User: The target is ureidoglycolate hydrolase from Basidiobolus meristosporus CBS 931.73: MTQYLTAIPVTRENFAPYGDVVCAHDGPFISANQGTAQRYNHVATCTNNRETEKSDVPKANPNLCVFRCKPATQIPFPIKLLERHPYSSQCFVPMATERPSKGYLVIVALNGKDDKPDLSTMKAFTFARNQGVNYGAGIWHHPMVALEELTDFGCIVWENKVPHHDCNIVEIGGDYKTHIPGYRAASPSTKL

The starting design is a 63-residue minibinder: GVDVDEVHPFKPSDIKVLSRNSNSANALLKYKGEWKEAIIYKMDGEYYAYDIEEDKELLLIPR

This is the structural model for those sequences.
Amino acid sequence: MTQYLTAIPVTRENFAPYGDVVCAHDGPFISANQGTAQRYNHVATCTNNRETEKSDVPKANPNLCVFRCKPATQIPFPIKLLERHPYSSQCFVPMATERPSKGYLVIVALNGKDDKPDLSTMKAFTFARNQGVNYGAGIWHHPMVALEELTDFGCIVWENKVPHHDCNIVEIGGDYKTHIPGYRAASPSTKL
Amino acid sequence: GVDVDEVHPFKPSDIKVLSRNSNSANALLKYKGEWKEAIIYKMDGEYYAYDIEEDKELLLIPR
């Protein structure tokens, strides 16, 4: 039978088991640019567990890329797979477009004892358009899901080009969906 | 707050919970003279129901 989640607005506190929220927040900052900027240091923990070459394990290098994502066409949103980057954090920051969305959907889970997603820890969050997401290394997550508008995300992840070092994918057994309060499904006619 | 399509007065007898998980319940909700499948959730101290078939958001209030 279908199991329904409900996405909740993210906070640093409720996301902490999974990673970081990248934004200017209430925490400490330093004055920068001769007083015209505030710099918020260390808002995310970026991880590269392959930063040096070992024997037959190639070193990973940073990949700064852009994900151009079509908005979800189905709400409740079907959760069919999760992926992880076992040796790297992965950070996404939404970039403004002519028609920016209010936010986007993030679905995460912790790794279970069977080295697969622990679905009892699976949660859905809405992130605002001024909030980036950093997935901790080895944290299971759904591919990025834009909401209502085509959305570009700047992304940094460390990769060594060995496929199973860079990404693991698991299909989710059962029938899981999440409601996303405050959002409407987009028309299927949106093109890349 | 969540923007809603309707404010729905309800009694406990109007809700039949089918299953629960972390922050949601899949339920049958009696409204407009019939039982409708809905996702019931709490947000900001209020209870809501999402009517899956009609794609409508309801604010639930006790009566």
């Amino acid at each position: 039978m279908t199991q329904y989640l409900t996405a909740i607005p993210v906070t640093r506190e409720n996301f902490a088991p999974y990673g970081d929220v990248v934004c200017a927040h209430d925490g400490p900052f330093i004055s920068a640019n001769q007083g015209t900027a505030q710099r918020y240091n260390h808002v995310a923990t970026c991880t590269n567990n392959r930063e040096t070459e070992k024997s037959d394990v190639p070193k990973a290098n940073p990949n700064l890329c852009v994900f151009r994502c079509k908005p979800a066409t189905q709400i409740p949103f079907p959760i069919k797979l999760l992926e992880r980057h076992p040796y790297s954090s992965q950070c996404f920051v939404p970039m403004a477009t002519e028609r920016p969305s209010k936010g986007y959907l993030v679905i995460v889970a912790l790794n279970g004892k069977d080295d697969k997603p622990d679905l009892s820890t699976m949660k859905a969050f809405t992130f605002a358009r001024n909030q980036g997401v950093n997935y901790g290394a080895g944290i299971w997550h759904h591919p990025m899901v834009a909401l209502e508008e085509l959305t570009d995300f700047g992304c940094i992840v460390w990769e060594n080009k060995v496929p199973h070092h860079d990404c693991n994918i698991v299909e989710i057994g059962g029938d899981y969906k999440t409601h996303i309060p405050g959002y409407r499904a987009a028309s299927p006619s949106t093109k890349l | 707050g969540v923007d809603v399509d309707e404010v729905h007065p309800f009694k406990p007898s109007d809700i039949k919970v089918l299953s629960r998980n972390s922050n949601s319940a899949n339920a049958l909700l009696k409204y407009k003279g019939e039982w409708k499948e809905a996702i019931i959730y709490k947000m900001d101290g209020e209870y809501y129901a999402y009517d899956i078939e009609e794609d409508k958001e309801l604010l639930l209030i006790p009566r």

How does it sit?

Advisor: Every structure and binding outcome here is computed, not measured. The binder lies against target strands carrying Tyr4, Leu5, Thr6 and His179. Binder Asn21, Asn23 and Ser24 hydrogen-bond to the target's backbone, while Ile39, Tyr41, Met43, Tyr50 and Ile52 form a largely nonpolar face.

User: Binder Ser24 bonds to target Thr6 and touches Leu5, and binder Ile52 rests on target Tyr4. Does Ser24Lys/Ile52Val weaken or strengthen the association?

Advisor: It greatly weakens the predicted association, leaving no reliable pose. Lysine may crowd the strand, or valine may fall short of Tyr4.

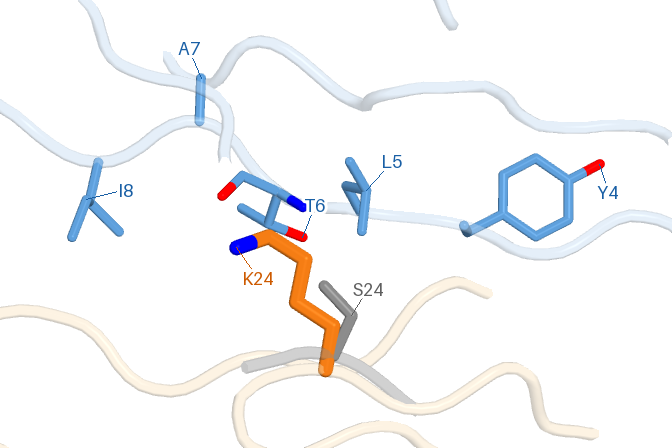
Ser24Lys overlaid on the earlier pose near target Leu5 and Thr6, with the old side chain gray, the new orange and the target blue. Dashes in these pictures mark polar contacts in a single prediction; a bond that most other predictions lack is treated as absent in the text.

User: How does Glu37Gln/Tyr50Gln/Ile52Leu alter the interaction? Glu37 grazes target Tyr4, Ile52 rests on it, and Tyr50 meets target Pro76 and His179.

Advisor: The modelled interaction is sharply diminished, and placement becomes uncertain. Losing the aromatic ring is one plausible cause.

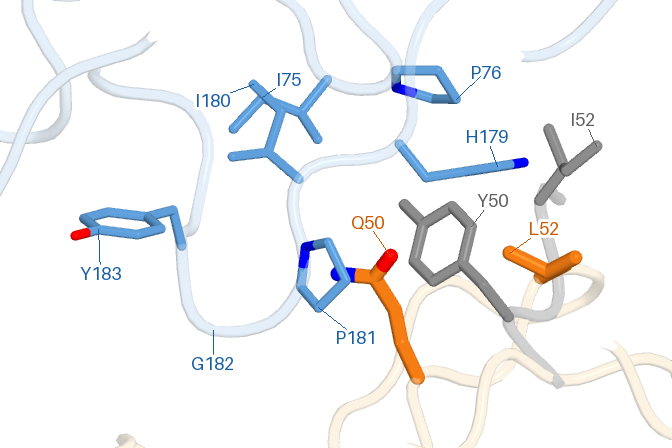
Tyr50Gln/Ile52Leu with target Pro76 and His179.

User: Ala25 makes no steady contact, and Asn26 touches target Tyr4. Does Ala25Ile/Asn26Leu damage the interface?

Advisor: No, predicted binding benefits, making this the working design. Leu26 reaches target Met1 and Tyr4, which suit its nonpolar side chain. Ile25 makes no contact but might stabilize its strand.

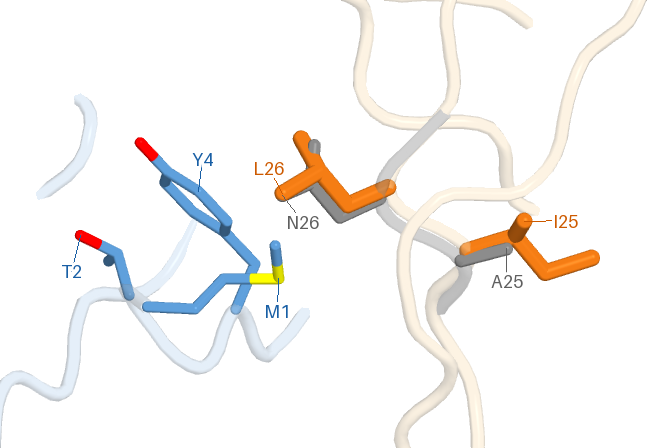
Ala25Ile/Asn26Leu near target Met1 and Tyr4.

User: Tyr41 lies against target Thr6, His179 and Pro181, and Glu57 hydrogen-bonds to His179. Does binding rise after Tyr41Arg/Glu57Arg?

Advisor: No, it is predicted to fall steeply, with no dependable pose. Losing both a packing ring and a hydrogen-bond acceptor probably leaves His179 poorly matched.

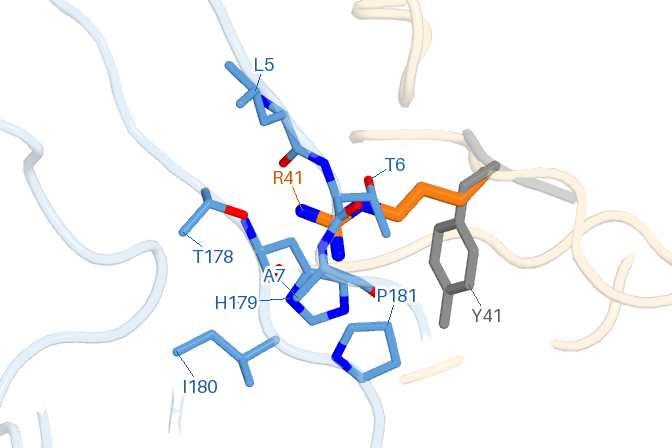
Tyr41Arg overlaid on the earlier pose near target Thr6, His179 and Pro181.

User: Neither His8 nor Ser22 steadily touches the target. Is His8Tyr/Ser22Asp a worse binder than the working design?

Advisor: No, it is expected to bind better, and both mutations stay. Asp22 touches target Leu5 and forms a salt bridge with Lys123, while binder Ser24 gains packing and a backbone bond at target Tyr4. These contacts may explain the gain; Tyr8 makes none.

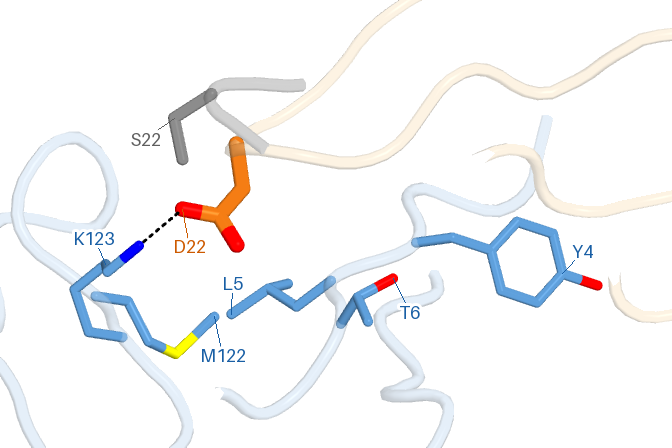
Ser22Asp with target Leu5 and Lys123.

User: Ile40 and Glu54 also lack steady contacts. Does Ile40Leu/Glu54Asp affect binding?

Advisor: It doesn't appear to in the predictions. Both conservative replacements remain off the interface, and neither is kept.

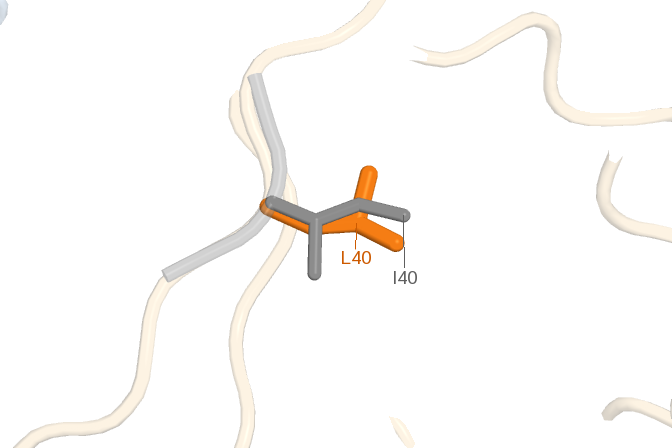
Ile40Leu, with no target residue close enough to draw.

User: Tyr41 covers target Thr6, His179 and Pro181; Tyr50 meets target Pro76 and His179. Does Tyr41Asp/Tyr50Phe strengthen or weaken the association?

Advisor: It weakens it greatly in the model, which finds no convincing pose. Phenylalanine retains a ring, so the small, charged aspartate is the likelier cause.

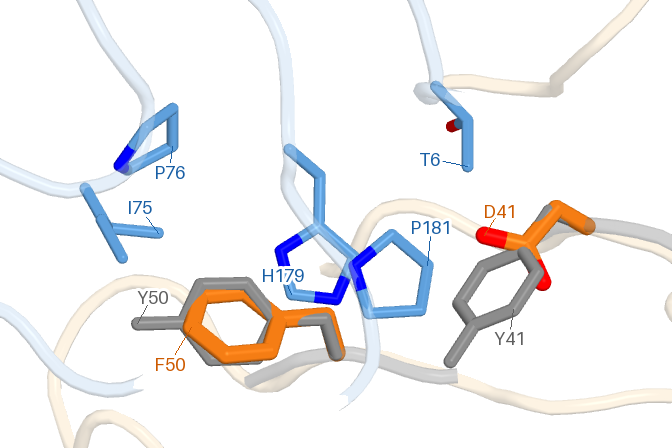
Tyr41Asp/Tyr50Phe overlaid on the earlier pose near target Pro76, His179 and Pro181.

User: Ser24 bonds along target Tyr4 to Thr6, Ile39 touches Tyr4, and Glu57 bonds to target His179. How does Ser24Trp/Ile39Lys/Glu57Tyr alter the interaction?

Advisor: The computed interaction is severely diminished, without a trustworthy pose. Bulk against the strand, charge on the nonpolar face and the lost carboxylate could each contribute.

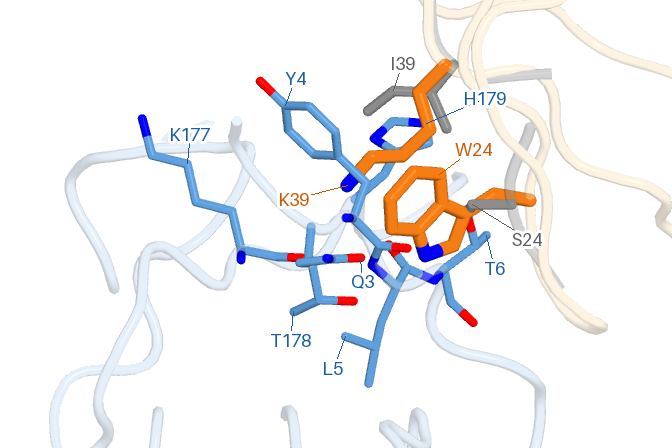
Ser24Trp/Ile39Lys overlaid on the earlier pose near target Tyr4 and Thr6.

User: Asp5 and Asp55 form salt bridges with target Arg184, and Asp55 adds a backbone hydrogen bond. Does Asp5Gln/Asp55Trp damage the interface?

Advisor: Yes, predicted binding suffers badly. The binder sits differently, with Gln5 out of contact and Trp55 on target Tyr4 and His179. Tryptophan may compete for surface that other binder residues covered.

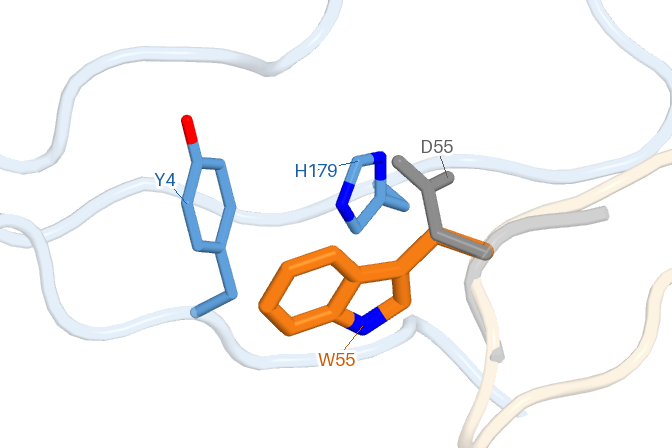
Asp55Trp with target Tyr4 and His179, the old binder overlaid on the new pose.

User: Does binding rise after Ser24Leu/Glu57Asn? The serine bonds along target Tyr4 to Thr6, and the glutamate to target His179.

Advisor: No, it falls in the prediction. The pose shifts, putting Leu24 on target Pro9 and Thr126 and leaving Asn57 without a partner. The lost hydrogen bonds may have helped align the binder.

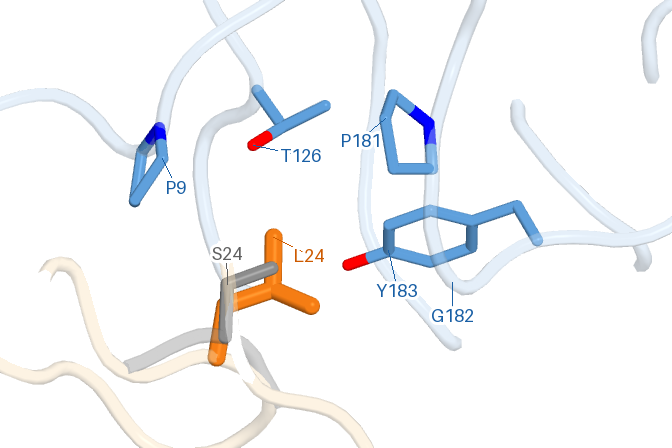
Ser24Leu with target Pro9 and Thr126, the old binder overlaid on the new pose.

User: Is Ile40Leu/Glu54Asp/Asp55Glu a worse binder? Of those residues, only Asp55 engages the target, at Arg184.

Advisor: No, it is expected to bind about the same, so the working design stands. None of the replacements makes steady contact, suggesting that Asp55's link to Arg184 is dispensable.

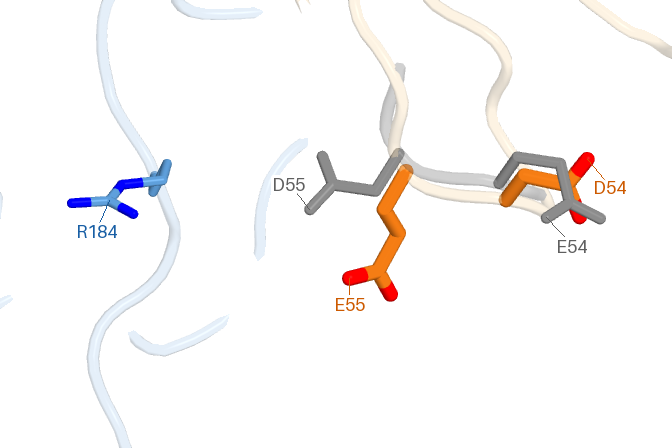
Glu54Asp/Asp55Glu near target Arg184.

User: Ile39 rests on target Tyr4, and Tyr50 on target Pro76 and His179. Does Ile39Met/Tyr50Trp affect binding?

Advisor: It seems to: modelled binding weakens greatly. Trp50 adds contact with Tyr4, but Met39 only brushes target Tyr4 and Thr6. Binder Asn23 gains target Ile8, while Val2, Asp5 and Ser24 lose contacts. Flexible methionine may pack less firmly than branched isoleucine.

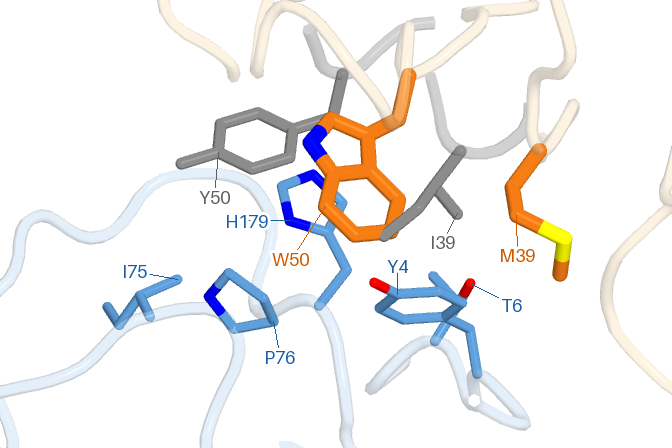
Ile39Met/Tyr50Trp with target Tyr4, Pro76 and His179.

User: Asp22 meets target Leu5 and Lys123, Asp51 has no steady partner, and Asp55 pairs with target Arg184. Does Asp22Trp/Asp51Leu/Asp55Glu weaken or strengthen the association?

Advisor: It strengthens the predicted association, and all three mutations enter the working design. Trp22 nestles among target Gln3, Tyr4, Leu5, Met122 and Tyr176 and hydrogen-bonds to Leu119's backbone. Leu51 and Glu55 make no steady contact. Burying the ring probably outweighs the lost salt bridges and the lost backbone bonds to Tyr4, though no mutant isolates it.

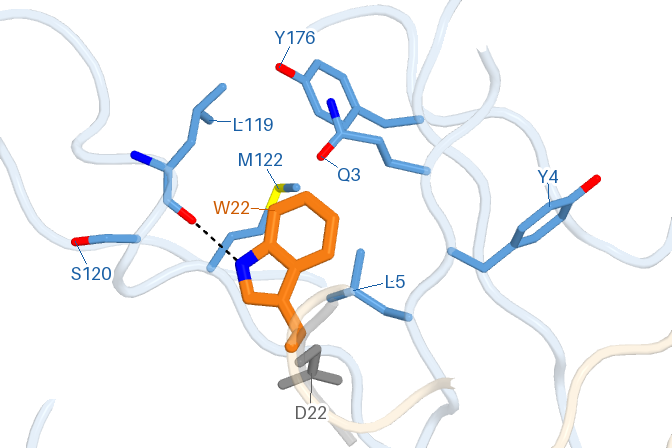
Asp22Trp with target Leu5, Leu119, Met122 and Tyr176.

User: Ile39 now touches target Tyr4 and His179, Tyr41 covers target Thr6, His179 and Pro181, and Ile52 meets Tyr4. How does Ile39Lys/Tyr41Ser/Ile52Phe alter the interaction?

Advisor: It is predicted to be drastically diminished, with no credible pose. Lysine and serine probably strip away too much nonpolar packing.

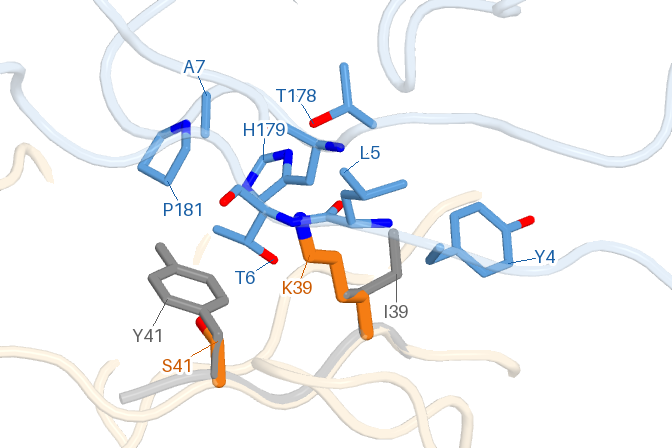
Ile39Lys/Tyr41Ser overlaid on the earlier pose near target Tyr4, Thr6 and His179.

User: Asp5 now lacks a steady partner, and Ile39 contacts target Tyr4 and His179. Does Asp5Asn/Ile39Phe damage the interface?

Advisor: Yes, computed binding suffers heavily, and the pose becomes uncertain. Phenylalanine may be too bulky here, suggesting that shape matters alongside hydrophobicity.

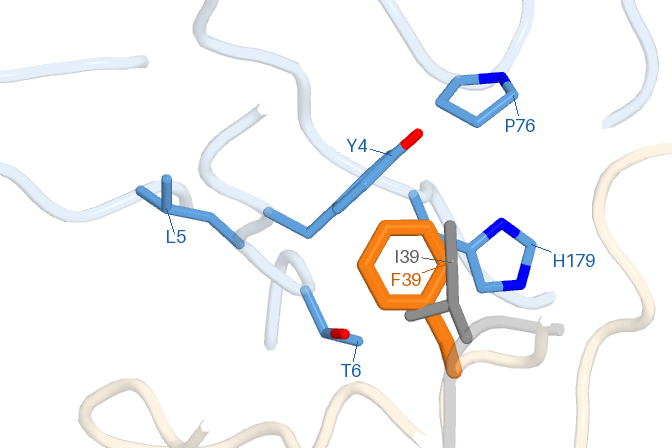
Ile39Phe near target Tyr4 and His179.

User: Asn23 bonds to target Thr6's backbone, Leu26 touches target Tyr4, and Glu57 bonds to target His179. Does binding rise after Asn23Asp/Leu26Gln/Glu57Asp?

Advisor: No, it falls sharply in the model. Asp23 trades Thr6 for a salt bridge with target Lys123. Gln26 keeps Tyr4 and bonds to target Thr2's backbone, Asp57 keeps His179, and binder Ser24 stops packing against Tyr4. The new polar contacts apparently cannot replace the earlier fit.

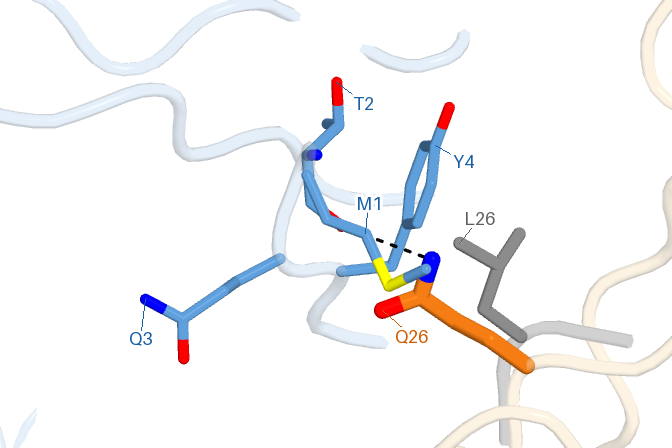
Leu26Gln with target Thr2 and Tyr4.

User: Ser24 touches target Tyr4 and Leu5 and bonds to Thr6, while Met43 covers target Ile8 and Pro9. Is Ser24Asp/Met43Leu a worse binder?

Advisor: Yes, it is predicted to bind much worse. Asp24 keeps the Thr6 bonds but loses Tyr4, Leu43 retains only Pro9, and binder Asn23 lets go of Thr6. Burying a charge against the strand may be costly.

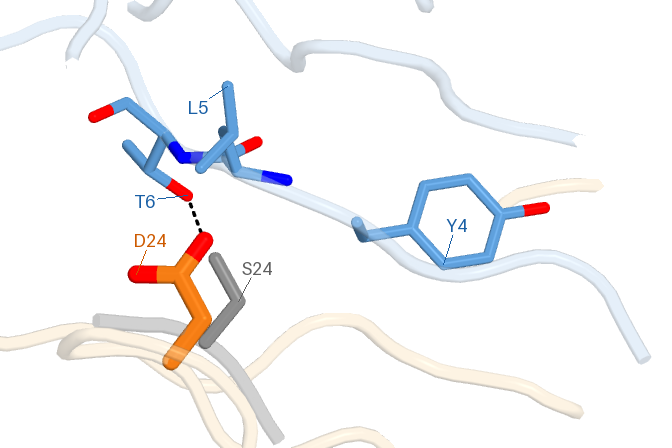
Ser24Asp with target Tyr4, Leu5 and Thr6.

User: Ser24 and Met43 have those same contacts, and Tyr50 meets target Pro76 and His179. Does Ser24Thr/Met43Ile/Tyr50Trp affect binding?

Advisor: Not appreciably in the predictions, so the working design stays. Thr24 preserves serine's contacts, probably because it also offers a small hydroxyl side chain. Ile43 touches target Pro9 and Pro181, and Trp50 keeps His179. This tolerance points toward Ile39Met in the earlier Ile39Met/Tyr50Trp mutant, although the backgrounds differ.

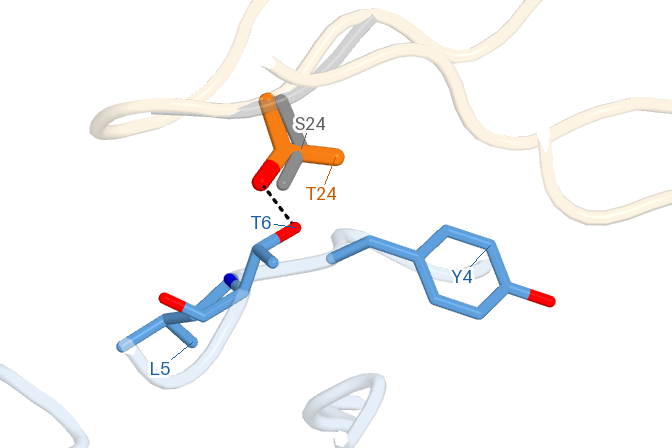
Ser24Thr with target Tyr4, Leu5 and Thr6.

User: Which design is best overall?

Advisor: The one carrying His8Tyr/Ser22Trp/Ala25Ile/Asn26Leu/Asp51Leu/Asp55Glu: GVDVDEVYPFKPSDIKVLSRNWNSILALLKYKGEWKEAIIYKMDGEYYAYLIEEEKELLLIPR

Its interface is confidently modelled, and it is predicted to bind far better than the start.

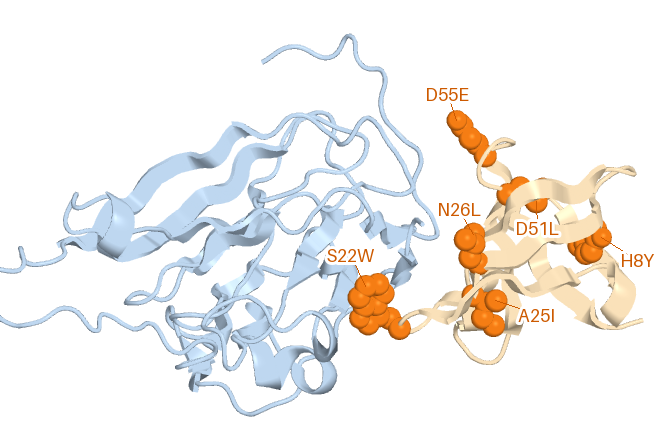
The final complex, with the target pale blue, the binder pale orange and side chains that differ from the start as orange spheres.

User: What does this target want from a binder?

Advisor: The mutations come in groups, so individual preferences are inferred. Along the target's N-terminal strand, the predictions favor tryptophan at binder position 22, reaching Met122 and Tyr176, asparagine at 23 and serine or threonine at 24 to bond with Thr6, and leucine at 26 against Tyr4.

Around target Tyr4 and His179, they favor binder Ile39, Tyr41, Ile52, an aromatic ring at 50 and a hydrogen-bonding Glu57. Methionine or isoleucine at 43 covers target Pro9.

They disfavor bulk or charge at 24, reshaping Ile39, losing the ring at 41, and trading close packing or backbone bonds for peripheral salt bridges.